User: An aspartate sits in a loop at the centre of this site, beside a largely hydrophobic helical patch. The target is the core-binding domain of a Mycobacterium phage integrase, and the binder is a nanobody.

Target: ITVEEYTKKWIAERDLAGGTKDLYSTHARKRIYPVLGDTPVAEMTPALVRAWWAGMGKQYPTARRHAYNVLRAVMNTAV

Starting nanobody: QVQLVETGGGLVQPGGSLRLSCTASGYTFSNYRMNWVRQAPGKGLEWLSGIRASNGEAYYVDSVKGRFTISRDNAKNTLYLQMNSLQPDDTAVYFCARGLFIGDEFFFNYWGQGTQVTVSS

Here is the predicted structure of the unmutated complex.
Amino acid sequence: ITVEEYTKKWIAERDLAGGTKDLYSTHARKRIYPVLGDTPVAEMTPALVRAWWAGMGKQYPTARRHAYNVLRAVMNTAV
Amino acid sequence: QVQLVETGGGLVQPGGSLRLSCTASGYTFSNYRMNWVRQAPGKGLEWLSGIRASNGEAYYVDSVKGRFTISRDNAKNTLYLQMNSLQPDDTAVYFCARGLFIGDEFFFNYWGQGTQVTVSS
């Protein structure tokens, strides 16, 4: 299962308000899937996450932080 | 065994065009992000373009945007690079690679042998 497939499932299954799910989906679509979406969850490493973090522009620090928080929450449930 | 084989290189005049092909075998091609990378004589590797598996979304380094087009034909297990408006600075060995280019770092686990492109009058 890829990061994109798992993240979509994870968001859909969370007991969250609809607006929060929409926000998480937007952060993932804009900042996670273009870079990491094709990566199998089993192949995710701290090095990939650090490179992904470093490669994001710093001009939108709030969006950058939110995207990181979404990825971290998703990966914590993937084991 | 994973194999990537590039073809289509050659000698071309400035302003000319070439189309490179990369034939993949030994894995499910349609499941993986693919990339083009080049190495000019005496220089390091330069990532040029990548294409997503899931939706075919394409990404380019700024220096080739508008001139190069990456595409894939999953039925033929083939990755393509259409190169237009070639200049002498495009002279290099061109490689296809499977994996990710993130934060100016290469996370590629398989590479082709490369194909030479020479742009000269």

How do they meet?

Model: That aspartate, target Asp38, forms salt bridges with binder Arg33 and Arg52 and hydrogen bonds with the backbone of binder Ala53 and Ser54. The binder's CDR3 covers the helical patch. Numbering runs sequentially along each chain, without an antibody scheme. Every structure and binding outcome here is computed rather than measured.

User: Each trial builds on the best design so far, the baseline. In CDR2, Arg52 forms salt bridges with target Glu4 and Asp38 and hydrogen-bonds to the backbone of target Tyr33. Is R52Y a good idea or a bad idea for binding?

Model: Bad idea; predicted binding drops. No reliable pose emerges. Tyrosine probably cannot replace a positive charge held between two acidic side chains.

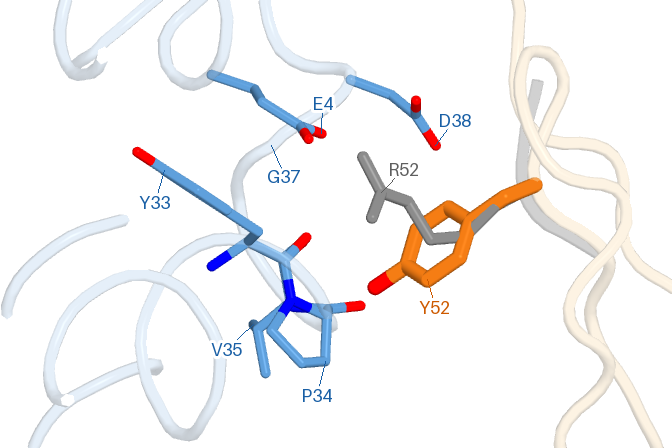
R52Y laid onto the earlier pose, with the old side chain gray, the new one orange and target residues, including Glu4, Tyr33 and Asp38, blue. The close-ups each come from a single predicted structure, whose polar contacts are dashed; the description keeps to bonds found in a majority of the models.

User: Glu105 in CDR3 only grazes target Ala51. Verdict on E105R?

Model: Neutral in the prediction, so the baseline stays. Arginine grazes the same alanine, perhaps too lightly for the charge reversal to matter.

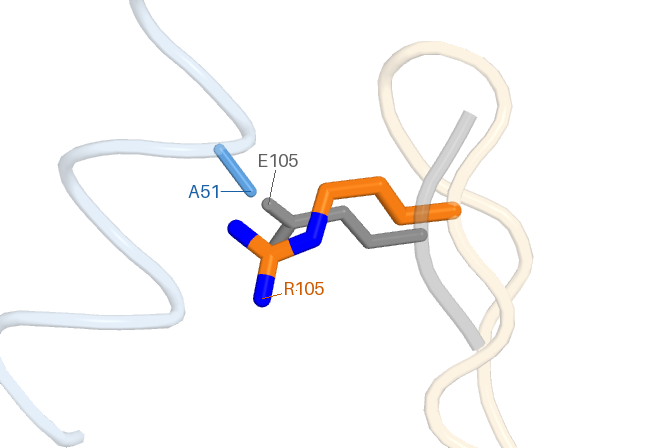
E105R beside target Ala51.

User: Arg33 in CDR1 pairs with target Asp38 and hydrogen-bonds to the Pro34 backbone. Phe107 in CDR3 rests on target Ala47, Leu48 and Ala51. Categorise R33F+F107L: affinity-enhancing, affinity-reducing or affinity-neutral.

Model: Affinity-reducing, as modelled, with no dependable pose. Losing either the charge or the broad aromatic surface could be responsible.

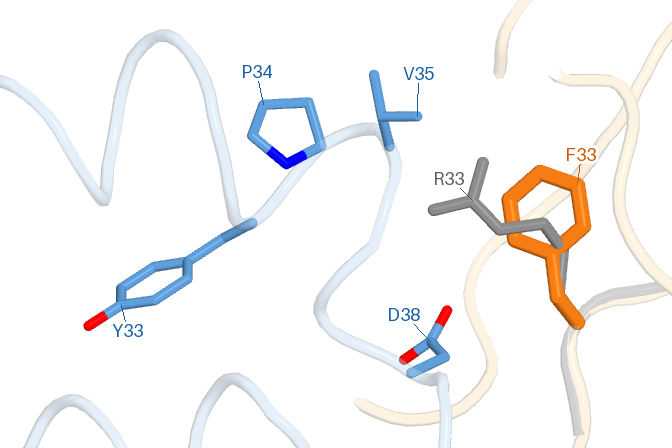
R33F laid onto the earlier pose, near target Pro34 and Asp38.

User: Ile102 in CDR3 lies against target Val35, Ala51 and Trp52, next to the patch under binder Phe107. Is I102L+F107L a good idea or a bad one?

Model: A bad one; computed binding falls, and the binder's placement becomes uncertain. Both positions stay hydrophobic, which suggests that shape matters at one or both.

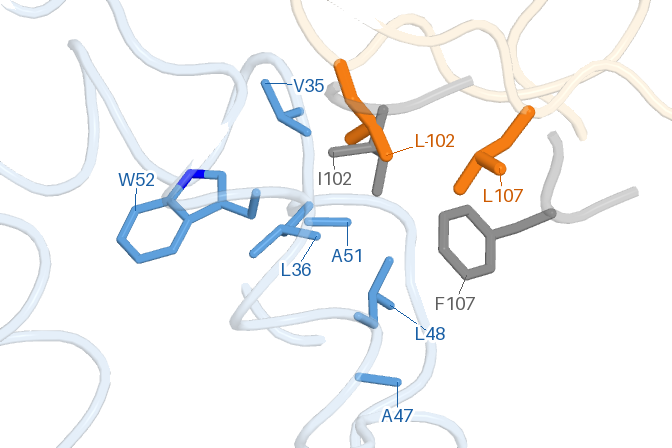
I102L+F107L with target Val35, Leu48, Ala51 and Trp52.

User: Tyr32 in CDR1 has no consistent target contact, while Leu100 in CDR3 leans on target Leu48. Verdict on Y32R+L100P?

Model: Beneficial by prediction, and both replacements enter the baseline. Binder Arg32 lies against target Pro40 and forms a salt bridge with Glu43, while binder Pro100 only skims target Val35, Thr39 and Leu48. Binder Arg33 and Ala53 gain packing against target Asp38, and binder Ser54 gains a hydrogen bond to target Glu4. The new charge pair is a plausible cause, though this trial cannot separate the replacements.

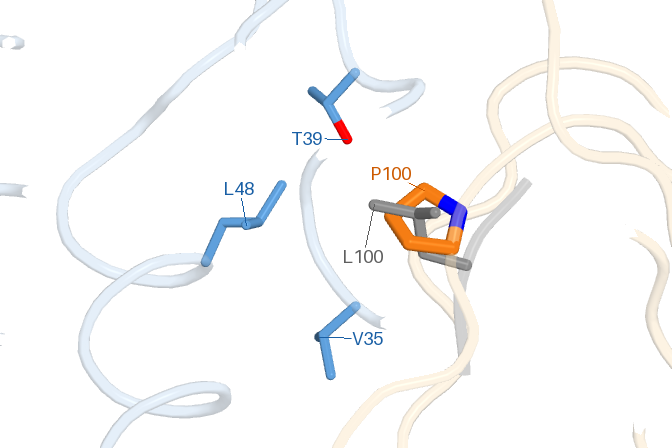
L100P with target Val35, Thr39 and Leu48.

User: R32N+A53R replaces that arginine at target Pro40 and Glu43, and the CDR2 alanine at target Asp38. How would you categorise it?

Model: Affinity-reducing in the model. Binder Asn32 keeps the proline contact but has no salt bridge. Binder Arg53 keeps the backbone hydrogen bond without the packing, and binder Arg52 loses contact with target Pro34. The missing salt bridge may be the cost, but either replacement could contribute.

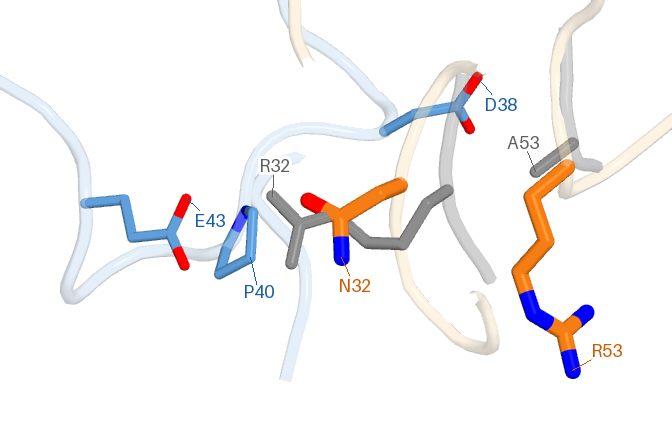
R32N+A53R with target Asp38, Pro40 and Glu43.

User: Binder Ala53 touches target Asp38 and bonds to it through its backbone. A53K: good idea or bad idea?

Model: Neither, really. Predicted binding holds steady, and alanine stays. Lysine keeps both contacts, reaches target Thr2 and forms a salt bridge with Glu5. However, binder Arg52 loses target Pro34 and binder Ser54 loses its bond to target Glu4, so gains and losses may cancel.

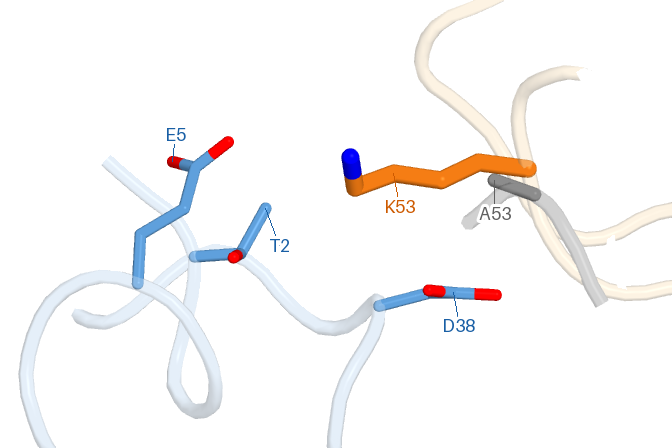
A53K with target Thr2, Glu5 and Asp38.

User: Binder Arg52 bridges target Glu4 and Asp38 and also contacts Tyr33 and Pro34. Verdict on R52M?

Model: Strongly detrimental to predicted binding, with no trustworthy pose. Methionine is long and flexible too, so the missing ingredient is probably arginine's charged, hydrogen-bonding tip.

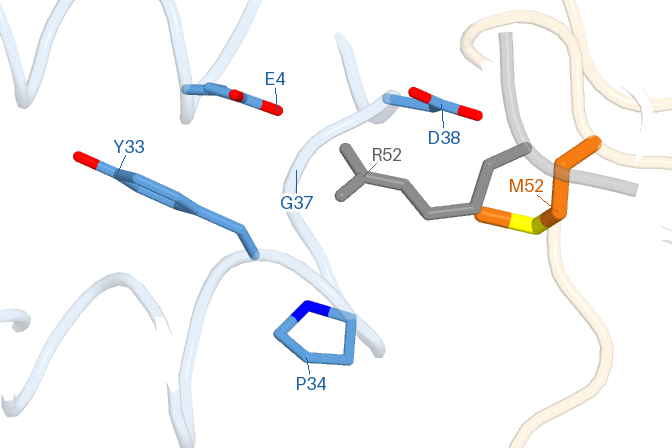
R52M with target Glu4, Tyr33, Pro34 and Asp38.

User: Binder Arg32 engages target Pro40 and Glu43, while Tyr59 in CDR2 now just brushes target Pro34. Categorise R32F+Y59M.

Model: Sharply affinity-reducing, as computed. The model finds no convincing arrangement. Phenylalanine cannot form the salt bridge, though the methionine may share the blame.

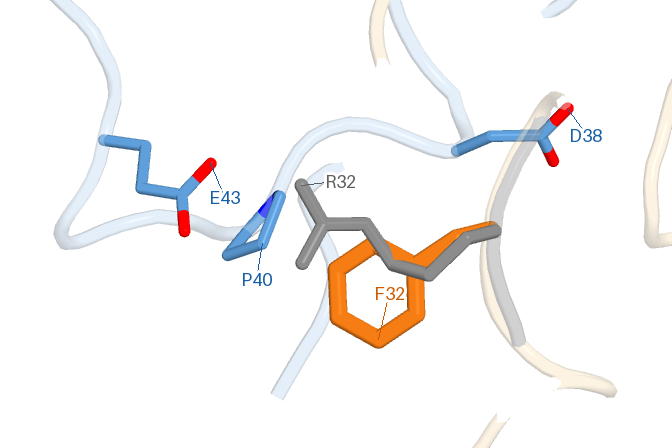
R32F with target Asp38, Pro40 and Glu43.

User: R32I alone changes the binder residue facing target Pro40 and Glu43. Good idea or bad idea?

Model: Bad idea; expected binding weakens, and the pose is unresolved. This single replacement points to arginine itself, probably its pairing with the glutamate.

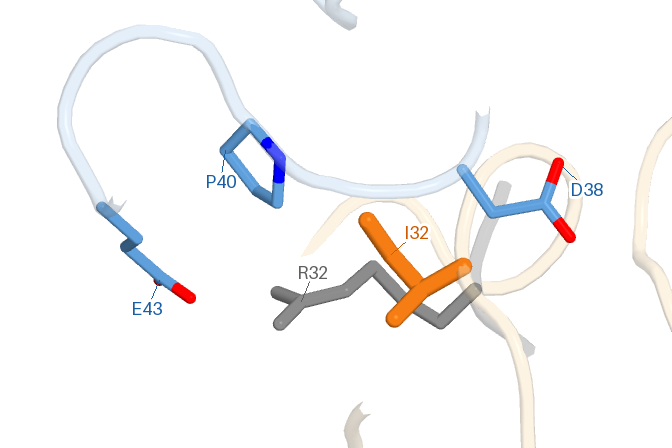
R32I near target Asp38, Pro40 and Glu43.

User: And the verdict on R32L, replacing the same arginine at the same contacts?

Model: Detrimental in the prediction, again without a reliable pose. Two differently branched side chains both fall short, suggesting that hydrophobic bulk is no substitute for charge here.

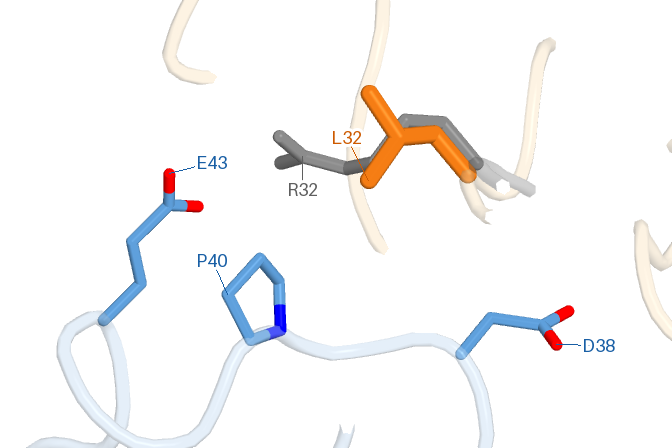
R32L beside target Asp38, Pro40 and Glu43.

User: Binder Arg33 bonds to the backbone of target Pro34 and rests against Asp38. Binder Phe107 covers target Ala47, Leu48 and Ala51. Which category fits R33P+F107Y?

Model: Affinity-reducing, by a large predicted margin. No clear placement emerges. Proline removes the hydrogen-bonding side chain and constrains the backbone, while tyrosine brings a hydroxyl to a nonpolar patch. Either could hurt.

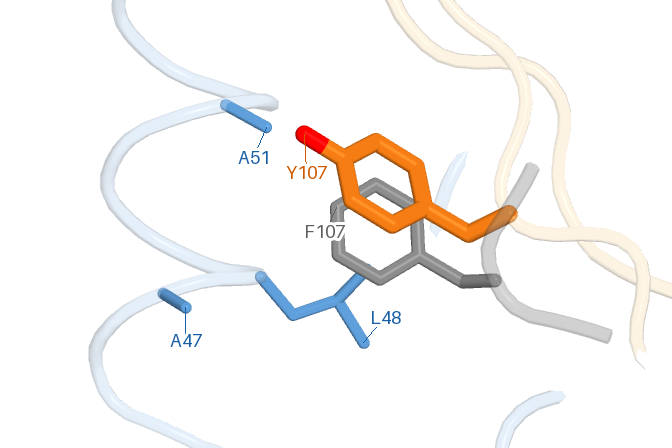
F107Y with target Ala47, Leu48 and Ala51.

User: Binder Pro100 lightly touches target Val35, Thr39 and Leu48. Is P100Y a good or bad idea?

Model: Neither; modelled binding is about the same, so proline stays. Tyrosine settles against target Thr39, but binder Ala53 loses its packing with target Asp38, as does binder Ile102 with target Leu48. The position seems to tolerate quite different shapes.

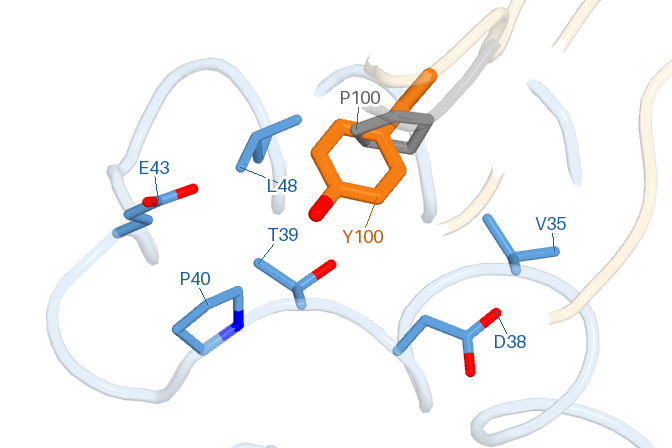
P100Y with target Val35, Thr39 and Leu48.

User: Binder Ile102 sits among target Val35, Leu48, Ala51 and Trp52. Verdict on I102Y?

Model: Detrimental, as predicted by the model. Tyrosine keeps target Val35 and Trp52 but trades Leu48 and Ala51 for Gly55 and Met56. Binder Arg52, Tyr59 and Glu105 gain packing with target Gly37, Pro34 and Ala51, respectively. Those additions do not compensate, perhaps because the ring is too large for the original niche.

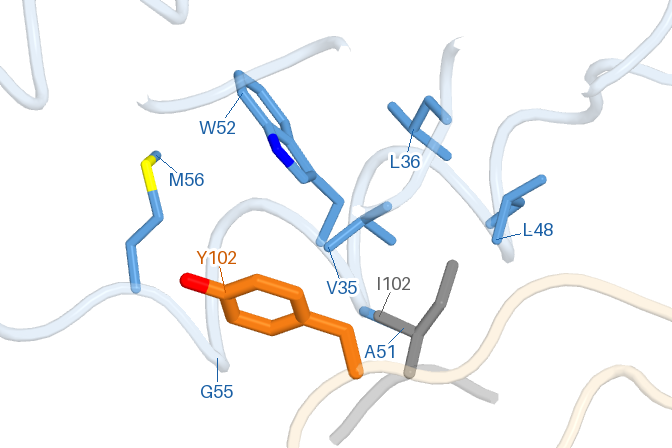
I102Y with target Val35, Trp52, Gly55 and Met56.

User: Binder Arg52 pairs with target Glu4 and Asp38, and binder Tyr59 grazes target Pro34. Categorise R52S+Y59R.

Model: Heavily affinity-reducing in the prediction, with no credible pose. Serine is short and uncharged, and an arginine at binder position 59 apparently cannot stand in for the one removed.

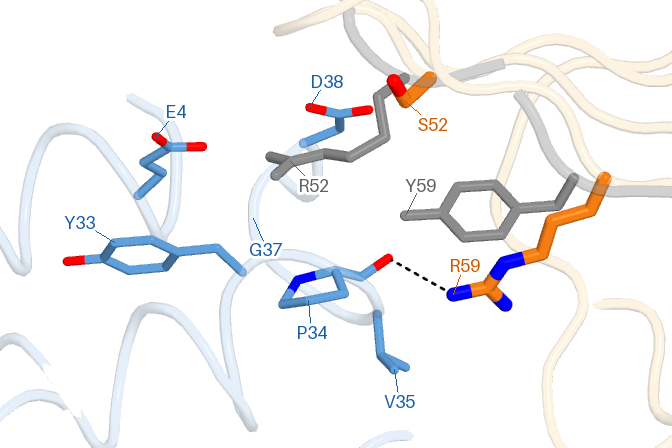
R52S+Y59R with target Glu4, Tyr33, Pro34 and Asp38.

User: Gly103 in CDR3 makes no lasting contact with the target. G103N: good idea or bad idea?

Model: Good idea; predicted affinity rises, and Asn103 joins the baseline. It lies against target Ala54 and Gly55. These small residues probably leave room for a side chain to extend the interface along the helix.

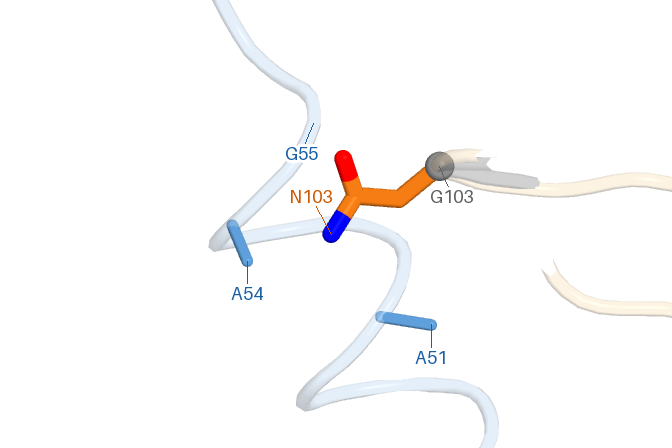
G103N with target Ala51, Ala54 and Gly55.

User: Binder Tyr59 skims target Pro34, and Arg98 in CDR3 just reaches target Glu43. Verdict on Y59V+R98S?

Model: Detrimental to computed binding. Neither new residue holds a target contact. Binder Asn31 gains target Thr2, but binder Arg52 and Ala53 lose packing against target Asp38, and binder Ser54 loses its bond to target Glu4. One or both replaced residues may support the interface indirectly.

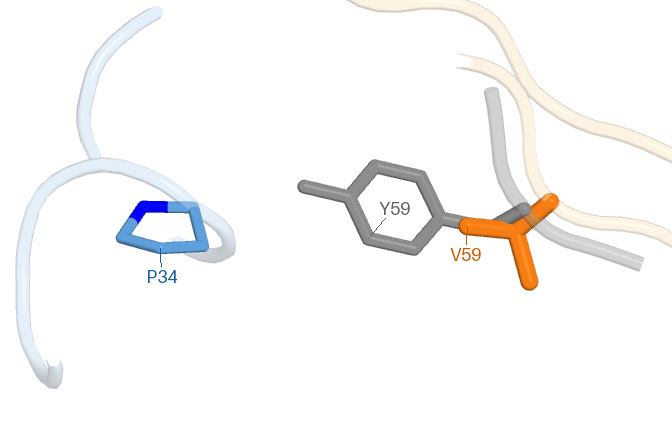
Y59V beside target Pro34.

User: Binder Ile102 contacts target Val35, Leu48, Ala51 and Trp52, while binder Glu105 brushes target Ala51. Categorise I102V+E105R.

Model: Affinity-enhancing in the model, and both are carried forward. Valine keeps the same partners, and arginine only grazes target Ala47 and Ala51, so the contacts do not explain the gain. E105R is neutral on an earlier baseline, which hints at the valine or the combination, but I102V is not tested alone.

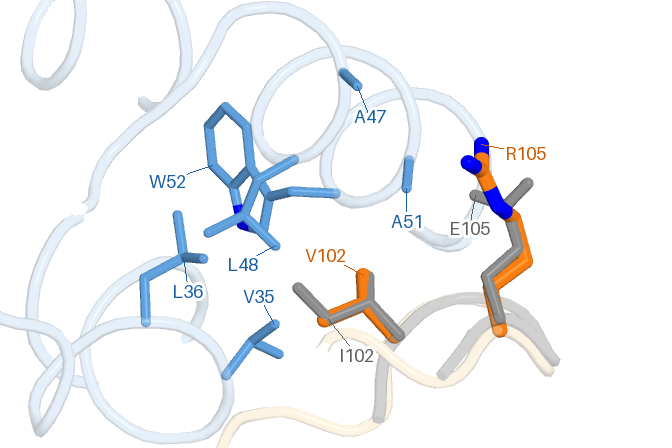
I102V+E105R with target Val35, Ala47, Leu48, Ala51 and Trp52.

User: Binder Arg33 still hydrogen-bonds to the backbone of target Pro34 and leans on Asp38. Is R33I a good idea or a bad one?

Model: A bad one; predicted binding drops. Isoleucine still touches target Asp38 but cannot make the Pro34 bond, and binder Ser54 loses its backbone bond to target Asp38. Arginine probably helps hold this polar network together.

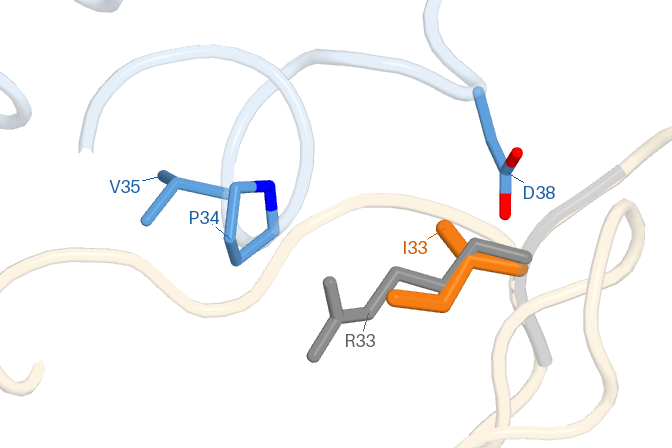
R33I with target Pro34, Val35 and Asp38.

User: Which design comes out best overall?

Model: The one carrying Y32R+L100P+I102V+G103N+E105R. It is predicted to bind far better than the start, with moderate confidence in the modelled interface.

Final nanobody: QVQLVETGGGLVQPGGSLRLSCTASGYTFSNRRMNWVRQAPGKGLEWLSGIRASNGEAYYVDSVKGRFTISRDNAKNTLYLQMNSLQPDDTAVYFCARGPFVNDRFFFNYWGQGTQVTVSS

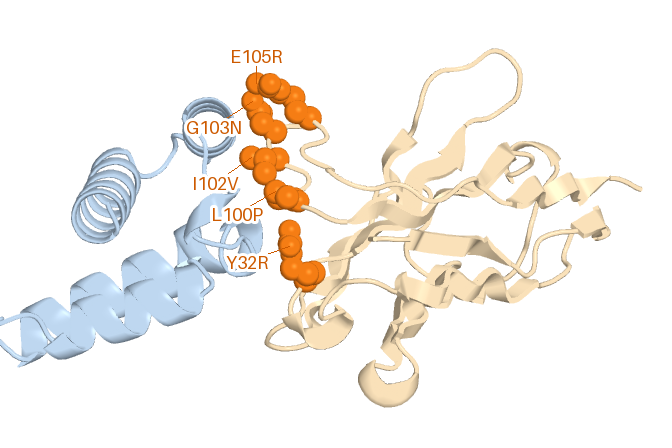
The whole final complex, with the target pale blue, the binder pale orange and side chains that differ from the start as orange spheres.

User: What does this target want from a binder?

Model: The predictions favor arginines around its acidic loop. Binder Arg52 bridges target Glu4 and Asp38, binder Arg33 bonds to the backbone of target Pro34, and binder Arg32 pairs with target Glu43. The backbone of binder Ala53 and Ser54 also holds target Asp38, and binder Asn109 hydrogen-bonds to target Glu43.

On the helical patch, they favor a compact hydrophobic residue such as valine at binder position 102, against target Val35, Leu48, Ala51 and Trp52, with binder Asn103 reaching target Ala54 and Gly55. Binder Phe107 looks worth keeping over target Ala47, Leu48 and Ala51, though it is only ever replaced alongside another residue. Binder position 100 is more permissive.

The predictions argue against uncharged replacements for those three arginines and against a bulky ring at binder position 102. Positive charge seems to need the right placement, since adding it alone at binder position 53 or 105 brings no predicted gain.